Engineer: A phenylalanine near the end of the target, a Nif11 domain-containing protein from Oscillospiraceae, sits between an acid-rich helix and a short terminal strand. A 90-residue minibinder is modelled across this site.

Target sequence: MKALEQAFLEQLRKNLTTAQLVCGCNPEGFLQRLEQKGVVRSLSQAALRGQLSNSFGDLAKCGRLDLSAEALICQPEYGELFEDDVVNACLDALCEAGYFQIG

Starting binder: DEEEEDEEEARELLREFRRIFRDLRELLKELERRGGSPEAIRELRESLRELRAAFIDLRPEAPKRPGYIDAEALRELIAQMREVARRFRR

In silico complex, binder last:
């Protein structure tokens, strides 16, 4: 569990560093808060309260929601880190933002 | 005009997926609340997890151009979701 949580955080950091470079958002305060409070707990609490992650809006405008915390939470490899209600909230947010395009 | 019809059809497919998935999530919560069969609760919870994973897998890992999820694959997933709904609403 701790190894998987650490892997999730490292991938999220990579994703948001890329987001800073490509979309110009600034994730540093958000990442610091996650590290201080626990990444799974913090993201879970925010999702259950209906709160979007810090860079979500910028990533949506930039077309890079694949870099969002929400998209990472929805990946099946991290599914055991998050309760179903958390993952479902993230899925709903991604659907509403146009992340899933049907062709 | 065909491109506009395809886009509207695509939006309808996504709305249908979301509607059915939401209805199944509500059914699970109702079963949990009223103390339904533990086996039915477990089976529906696992079915929901599998359906969600299948939906996520329809989108490639790398970003693709808008409209990438194959509509036929999504129609097949929706058909599977309807079968799950029939099974657990009996």
């Amino acid at each position: 569990m701790k190894a998987l949580e650490q892997a999730f955080l490292e991938q999220l950091r990579k994703n948001l560093t890329t987001a800073q470079l490509v979309c110009g958002c600034n994730p540093e305060g958000f990442l610091q808060r996650l590290e201080q409070k626990g990444v799974v707990r913090s993201l879970s609490q925010a999702a259950l309260r209906g709160q979007l992650s810090n860079s979500f809006g910028d990533l949506a405008k930039c077309g890079r929601l694949d870099l969002s915390a929400e998209a990472l939470i929805c990946q099946p490899e991290y599914g055991e880190l998050f309760e179903d209600d958390v993952v479902n909230a993230c899925l709903d947010a991604l659907c509403e933002a146009g992340y899933f395009q049907i062709g | 005009d065909e491109e506009e019809e395809d886009e509207e059809e695509a939006r309808e497919l996504l709305r249908e997926f979301r509607r059915i998935f939401r209805d199944l999530r509500e059914l699970l919560k109702e079963l949990e609340r009223r103390g339904g069969s533990p086996e039915a609760i477990r089976e529906l919870r696992e079915s929901l997890r599998e359906l969600r994973a299948a939906f996520i897998d329809l989108r490639p890992e790398a970003p693709k151009r808008p409209g990438y999820i194959d509509a036929e694959a999504l129609r097949e997933l929706i058909a599977q979701m309807r079968e799950v709904a029939r099974r657990f609403r009996r």

How do they meet?

Analyst: Every structure and outcome here is a computer prediction, with nothing measured. That phenylalanine, target F100, touches binder F55, I56, R59 and I69. Arginines on the binder's first two helices form salt bridges with target D84, D92 and E96, while a binder strand pairs with target Q101 to G103. Each mutant carries swaps in the binder and is compared with the parent sequence, the best design up to that point.

Engineer: What does R18V do in the first helix?

Analyst: It is predicted to be very harmful. Arginine lies against target C95 and forms a salt bridge with E96, whereas the valine mutant cannot be placed reliably on the target. Valine is short and branches close to the backbone, so it may both lack reach and unsettle the helix.

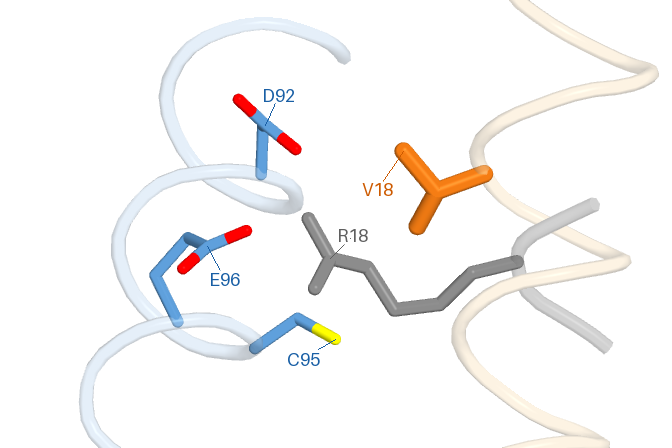
R18V near target D92, C95 and E96, with the old side chain gray, the new one orange and target residues blue. Dashes in these pictures mark polar contacts in a single prediction; the description keeps to bonds found in a majority of the models.

Engineer: And R18M, at the same position?

Analyst: That swap is predicted to be harmless, though without a gain the parent sequence stays. Methionine gives up the salt bridge but touches target L91 and C95. A long, flexible side chain can apparently serve here without a charge.

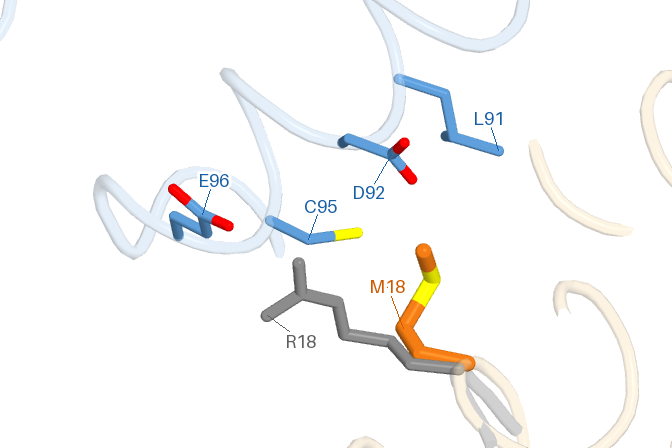
R18M beside target L91, D92, C95 and E96.

Engineer: What about R18Q/Y68T, which also alters the binder's strand?

Analyst: The pair is predicted to be harmless, and is not kept. Glutamine retains target C95 but not E96. Threonine rests against target Q101 and G103, which tyrosine only grazes. Again, the salt bridge from position 18 looks dispensable.

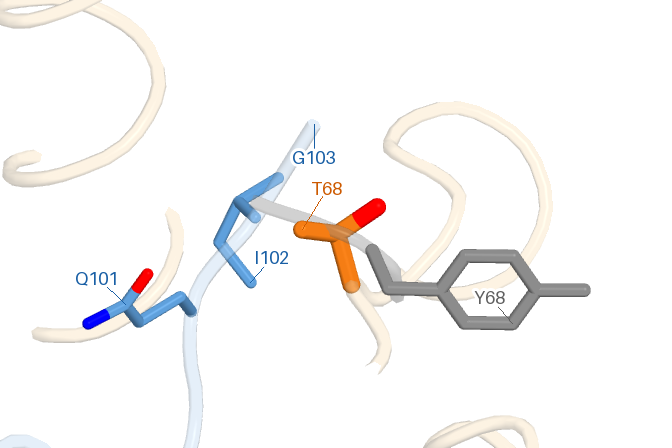
Y68T alongside target Q101, I102 and G103.

Engineer: How does F21Y fare, further along the first helix?

Analyst: It is predicted to be helpful, and this mutant becomes the parent sequence. Phenylalanine leans on target N88 and L91. Tyrosine leaves L91 but adds a hydrogen bond to N88, so its hydroxyl probably suits the polar edge of this hydrophobic patch. Binder R18 also gains a salt bridge to target D92, and binder R59 a hydrogen bond to target Q75.

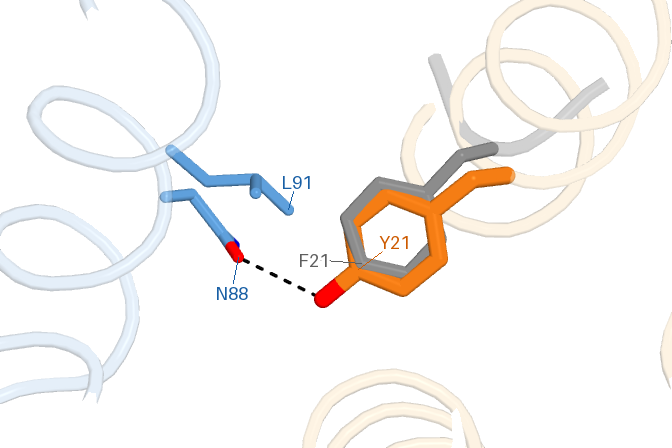
F21Y with target N88 and L91.

Engineer: What happens with L14V/L74M, in the first and third helices?

Analyst: Together they are predicted to be very harmful. Binder L14 only brushes target C95, F100 and I102. Valine settles against I102, and methionine keeps the I102 contact of binder L74. The new bonds from binder R18 and R59 disappear, but the contacts don't readily explain so large a drop, and neither swap can be singled out.

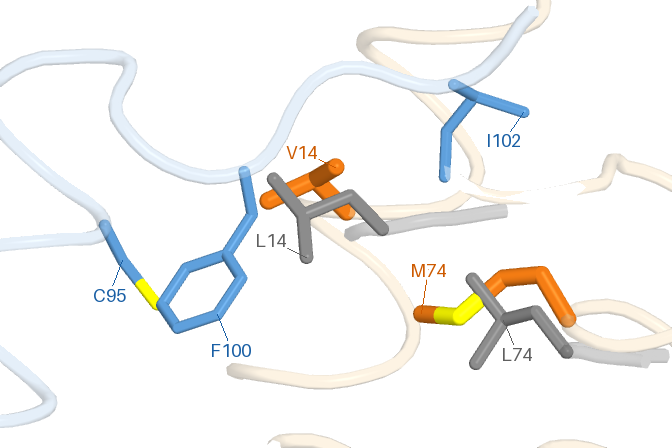
L14V/L74M around target C95, F100 and I102.

Engineer: And F55Y/D70A, in the second helix and the strand?

Analyst: This mutant is predicted to be harmful. Tyrosine meets target L91 and F100 just as phenylalanine does, and position 70 hardly reaches the target in either form. Binder A71 loses its backbone hydrogen bond to target G103. A hydroxyl may be costly among nonpolar neighbours, though D70A could contribute.

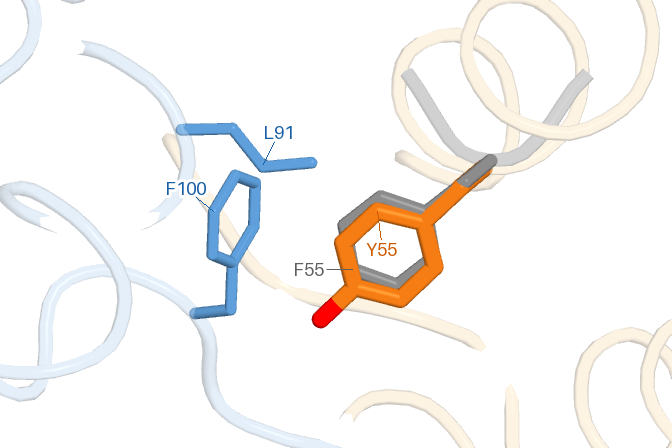
F55Y next to target L91 and F100.

Engineer: What comes of Y21S/A53F, across the first two helices?

Analyst: The combination is predicted to be harmful. Serine has no lasting contact with the target, so the hydrogen bond to N88 goes. Phenylalanine at 53 touches target P76, as alanine already does. Losing the tyrosine is the likelier cause, but the swaps aren't separated.

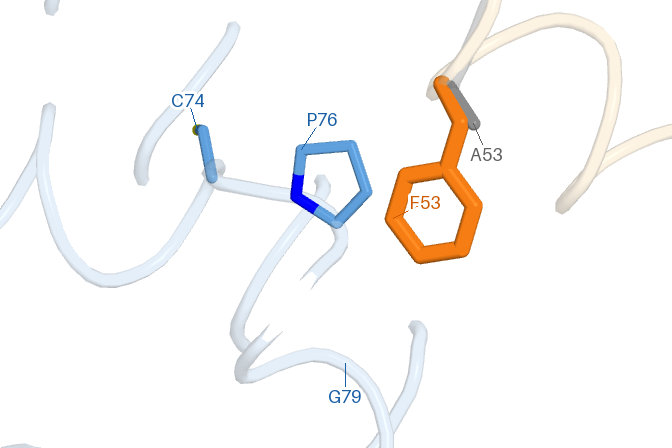
A53F near target C74, P76 and G79.

Engineer: What does I56V do in the second helix?

Analyst: It is predicted to be very harmful. Isoleucine spans target C74, P76 and F100, while valine, one carbon smaller, no longer reaches F100. Binder R59 also loses its hydrogen bonds to target Q75 and Y99. The extra carbon seems to fill space that matters for seating this helix.

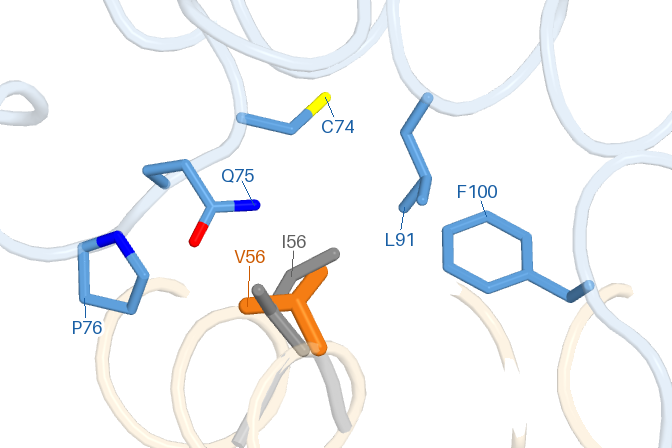
I56V among target C74, Q75, P76, L91 and F100.

Engineer: And next door, F55M?

Analyst: That too is predicted to be very harmful. The phenylalanine ring bridges target L91 and F100, but methionine holds only F100, and binder I56 slips off target P76. Binder Y21 picks up L91 without rescuing the mutant. A broad, rigid ring probably covers this patch better than a flexible chain.

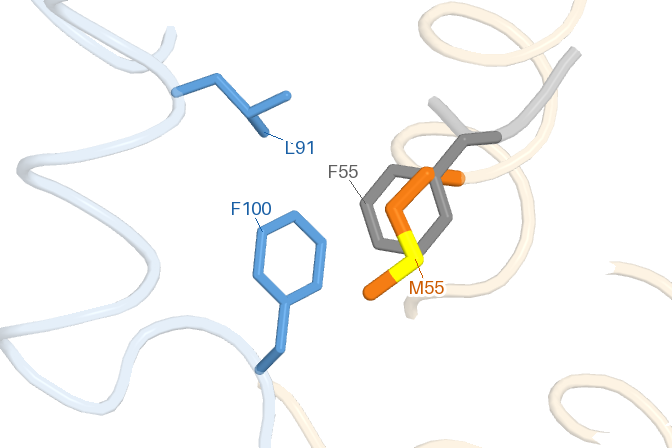
F55M with target L91 and F100.

Engineer: How about G67M, in the loop before the strand?

Analyst: The swap is predicted to be very harmful. Glycine makes a backbone hydrogen bond to target Q101. Methionine keeps it, adds one to target Y99 and lies against Y99 and F100. However, binder P66 leaves target D66, and binder R65 comes close to target R64, another positive charge. A side chain here may reshape the loop at a cost that outweighs the added contacts.

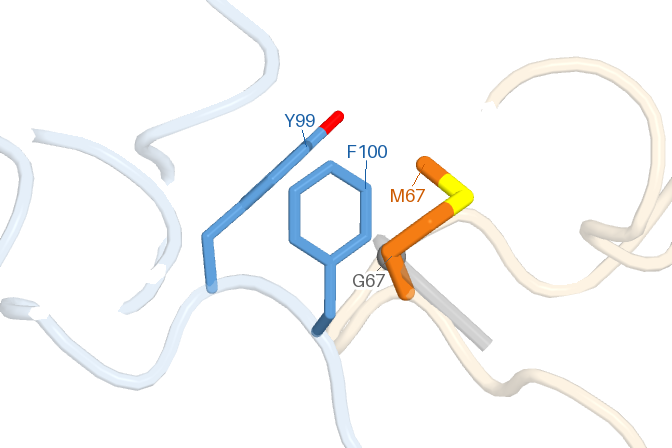
G67M beside target Y99 and F100.

Engineer: What about F55M/A71P, with proline at the start of the third helix?

Analyst: This pair is predicted to be harmful. Methionine again misses target L91. Proline, lacking an amide hydrogen, trades alanine's backbone bond to target G103 for packing against I102 and G103. The drop is smaller than with F55M alone, so A71P seems to compensate partly in this setting.

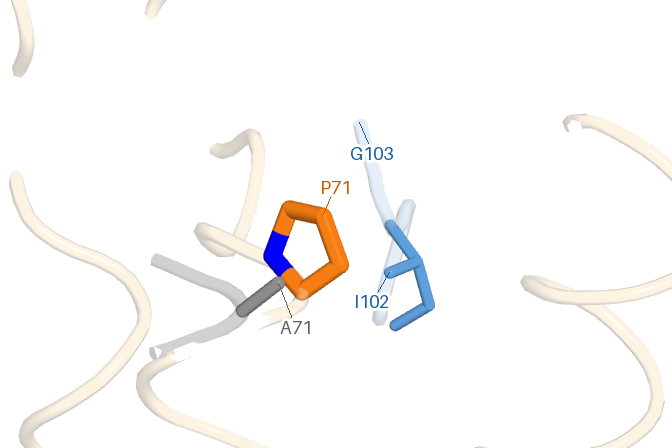
A71P with target I102 and G103.

Engineer: What does the loop swap P66N do?

Analyst: It is predicted to be harmless, and the parent sequence stands. Proline touches target D66, while asparagine finds no stable partner. Binder R18, I56 and R59 also lose their links to target D92, P76 and Q75, respectively. Those same links vanish with F55M and L14V/L74M, so their loss alone is unlikely to explain those drops.

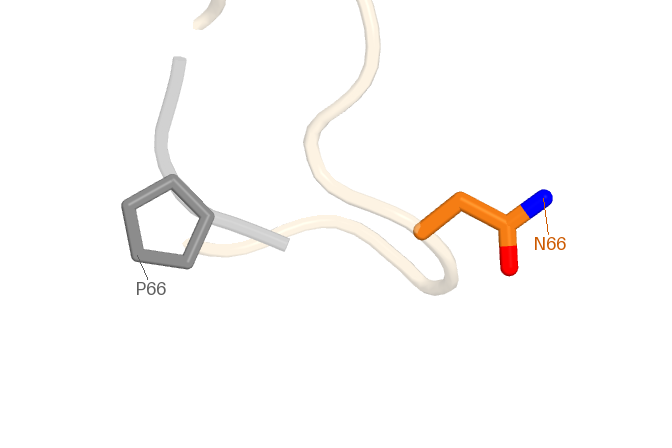
P66N, with the old binder laid onto the new pose and no target residue close enough to draw.

Engineer: And R18Y/Y68E?

Analyst: These swaps are predicted to be harmless, and neither carries forward. Tyrosine at 18 keeps target C95 without the salt bridges to D92 and E96. Glutamate at 68 still touches target G103 but drops the hydrogen bond to its backbone. Every tolerated residue at 18 reaches C95, which suggests that reach matters more than charge.

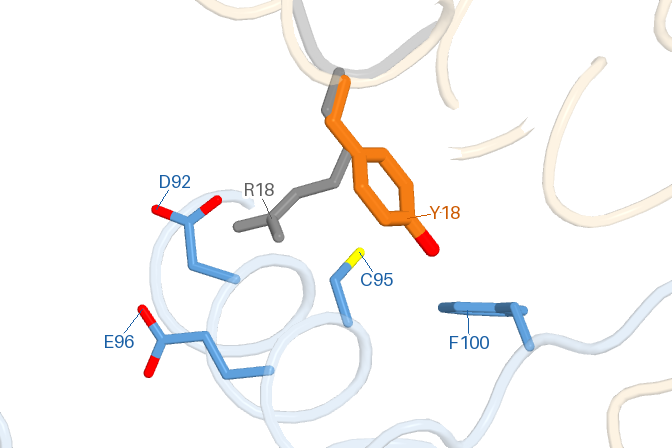
R18Y near target D92, C95, E96 and F100.

Engineer: How does G67M/I69L fare, where the loop joins the strand?

Analyst: The mutant is predicted to be very harmful. Leucine reproduces isoleucine's contacts with target F100 and I102 and its backbone bonds to Q101 and G103. Methionine again meets target Y99 and F100, with binder R65 near target R64. G67M does similar damage alone, so this says little about leucine.

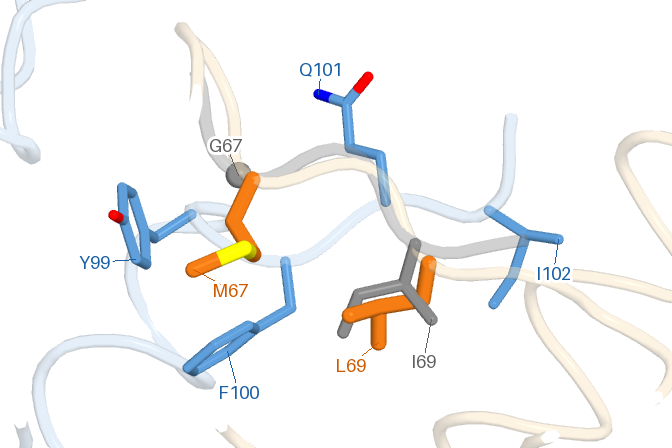
G67M/I69L along target Y99, F100, Q101 and I102.

Engineer: What about R65L/G67Y, both in that loop?

Analyst: They are predicted to be harmful. Leucine gives up arginine's hydrogen bond to target Q101 and rests against target R64. Tyrosine keeps glycine's backbone bond and adds contact with target Y99 and F100, while binder P66 again leaves target D66. With the like charges no longer paired, the drop suggests that bulk at 67 is itself a problem, although R65L may share the blame.

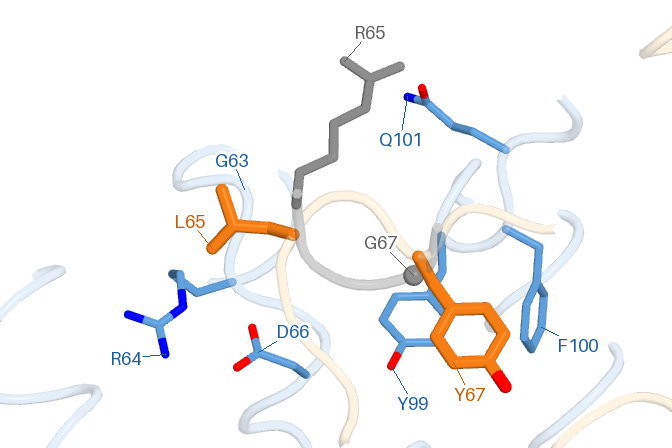
R65L/G67Y with target G63, R64, D66, Y99, F100 and Q101.

Engineer: And R25T/Y68S, in the first helix and the strand?

Analyst: This combination is predicted to be very harmful. Arginine touches target N88 and forms a salt bridge with D92, and threonine does neither. Serine keeps the hydrogen bond to target G103 but not the packing, while binder A71 and L74 lose hold of the target's tail. Since other pairs tolerate changes at 68, R25T is the stronger suspect, though it isn't isolated.

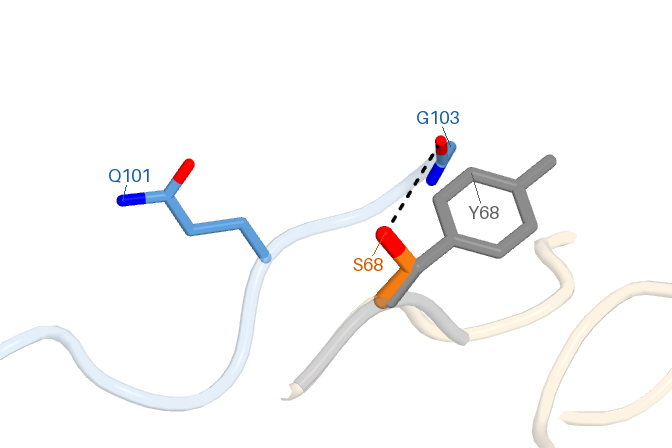
Y68S beside target Q101 and G103.

Engineer: What does R59K do, just after the second helix?

Analyst: It is predicted to be harmless, leaving the parent sequence as it is. Arginine forms hydrogen bonds with target Q75 and Y99, whereas lysine merely skims Y99. Those bonds appear to add little, at least while the positive charge remains.

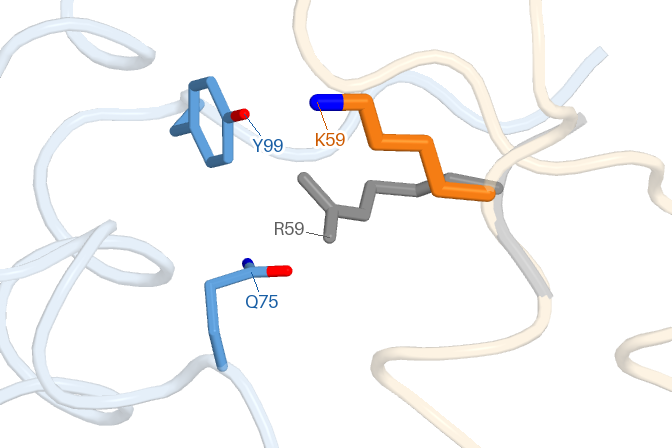
R59K near target Q75 and Y99.

Engineer: And P60E/A62I, in the same loop?

Analyst: The pair is predicted to be helpful, and joins the parent sequence. Neither position has a sustained target contact before or after. Binder R59 gains packing against target Y99, and binder I69 loses it against F100. The contacts don't explain the gain. A change in the loop's preferred shape is possible, and neither swap can take the credit alone.

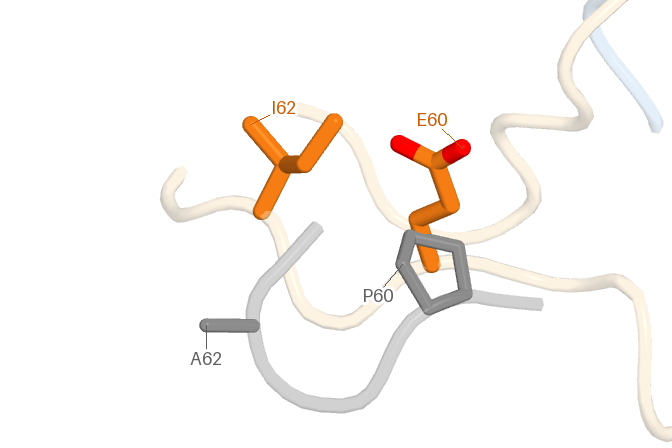
P60E/A62I, with no target residue close enough to draw.

Engineer: Which design comes out best overall?

Analyst: The one carrying F21Y/P60E/A62I. It is predicted to be far better than the start, with a confidently modelled interface.

Final binder: DEEEEDEEEARELLREFRRIYRDLRELLKELERRGGSPEAIRELRESLRELRAAFIDLREEIPKRPGYIDAEALRELIAQMREVARRFRR

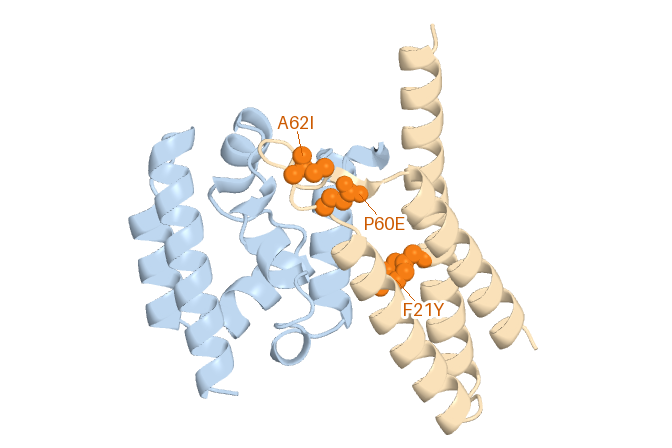
The whole final complex, with the target pale blue, the binder pale orange and the side chains of F21Y/P60E/A62I as orange spheres.

Engineer: So what does this target want from a binder?

Analyst: The predictions favor a closely fitted hydrophobic centre, with binder F55 across target L91 and F100, and binder I56 reaching target C74, P76 and F100. At the polar rim, they favor tyrosine at 21 to bond with target N88, and probably arginine at 25 facing target D92. Position 18 suits a side chain long enough to reach target C95, charged or not. Binder R49 and R52 pair with target D84, though no swap probes them.

Along the target's tail, the predictions favor backbone pairing through binder G67 and I69, with E60 and I62 together in the preceding loop. Binder positions 59, 66 and 68 show some freedom. The swaps to avoid are valine at 18 or 56, methionine at 55, and a bulky residue at 67, even when it adds contacts.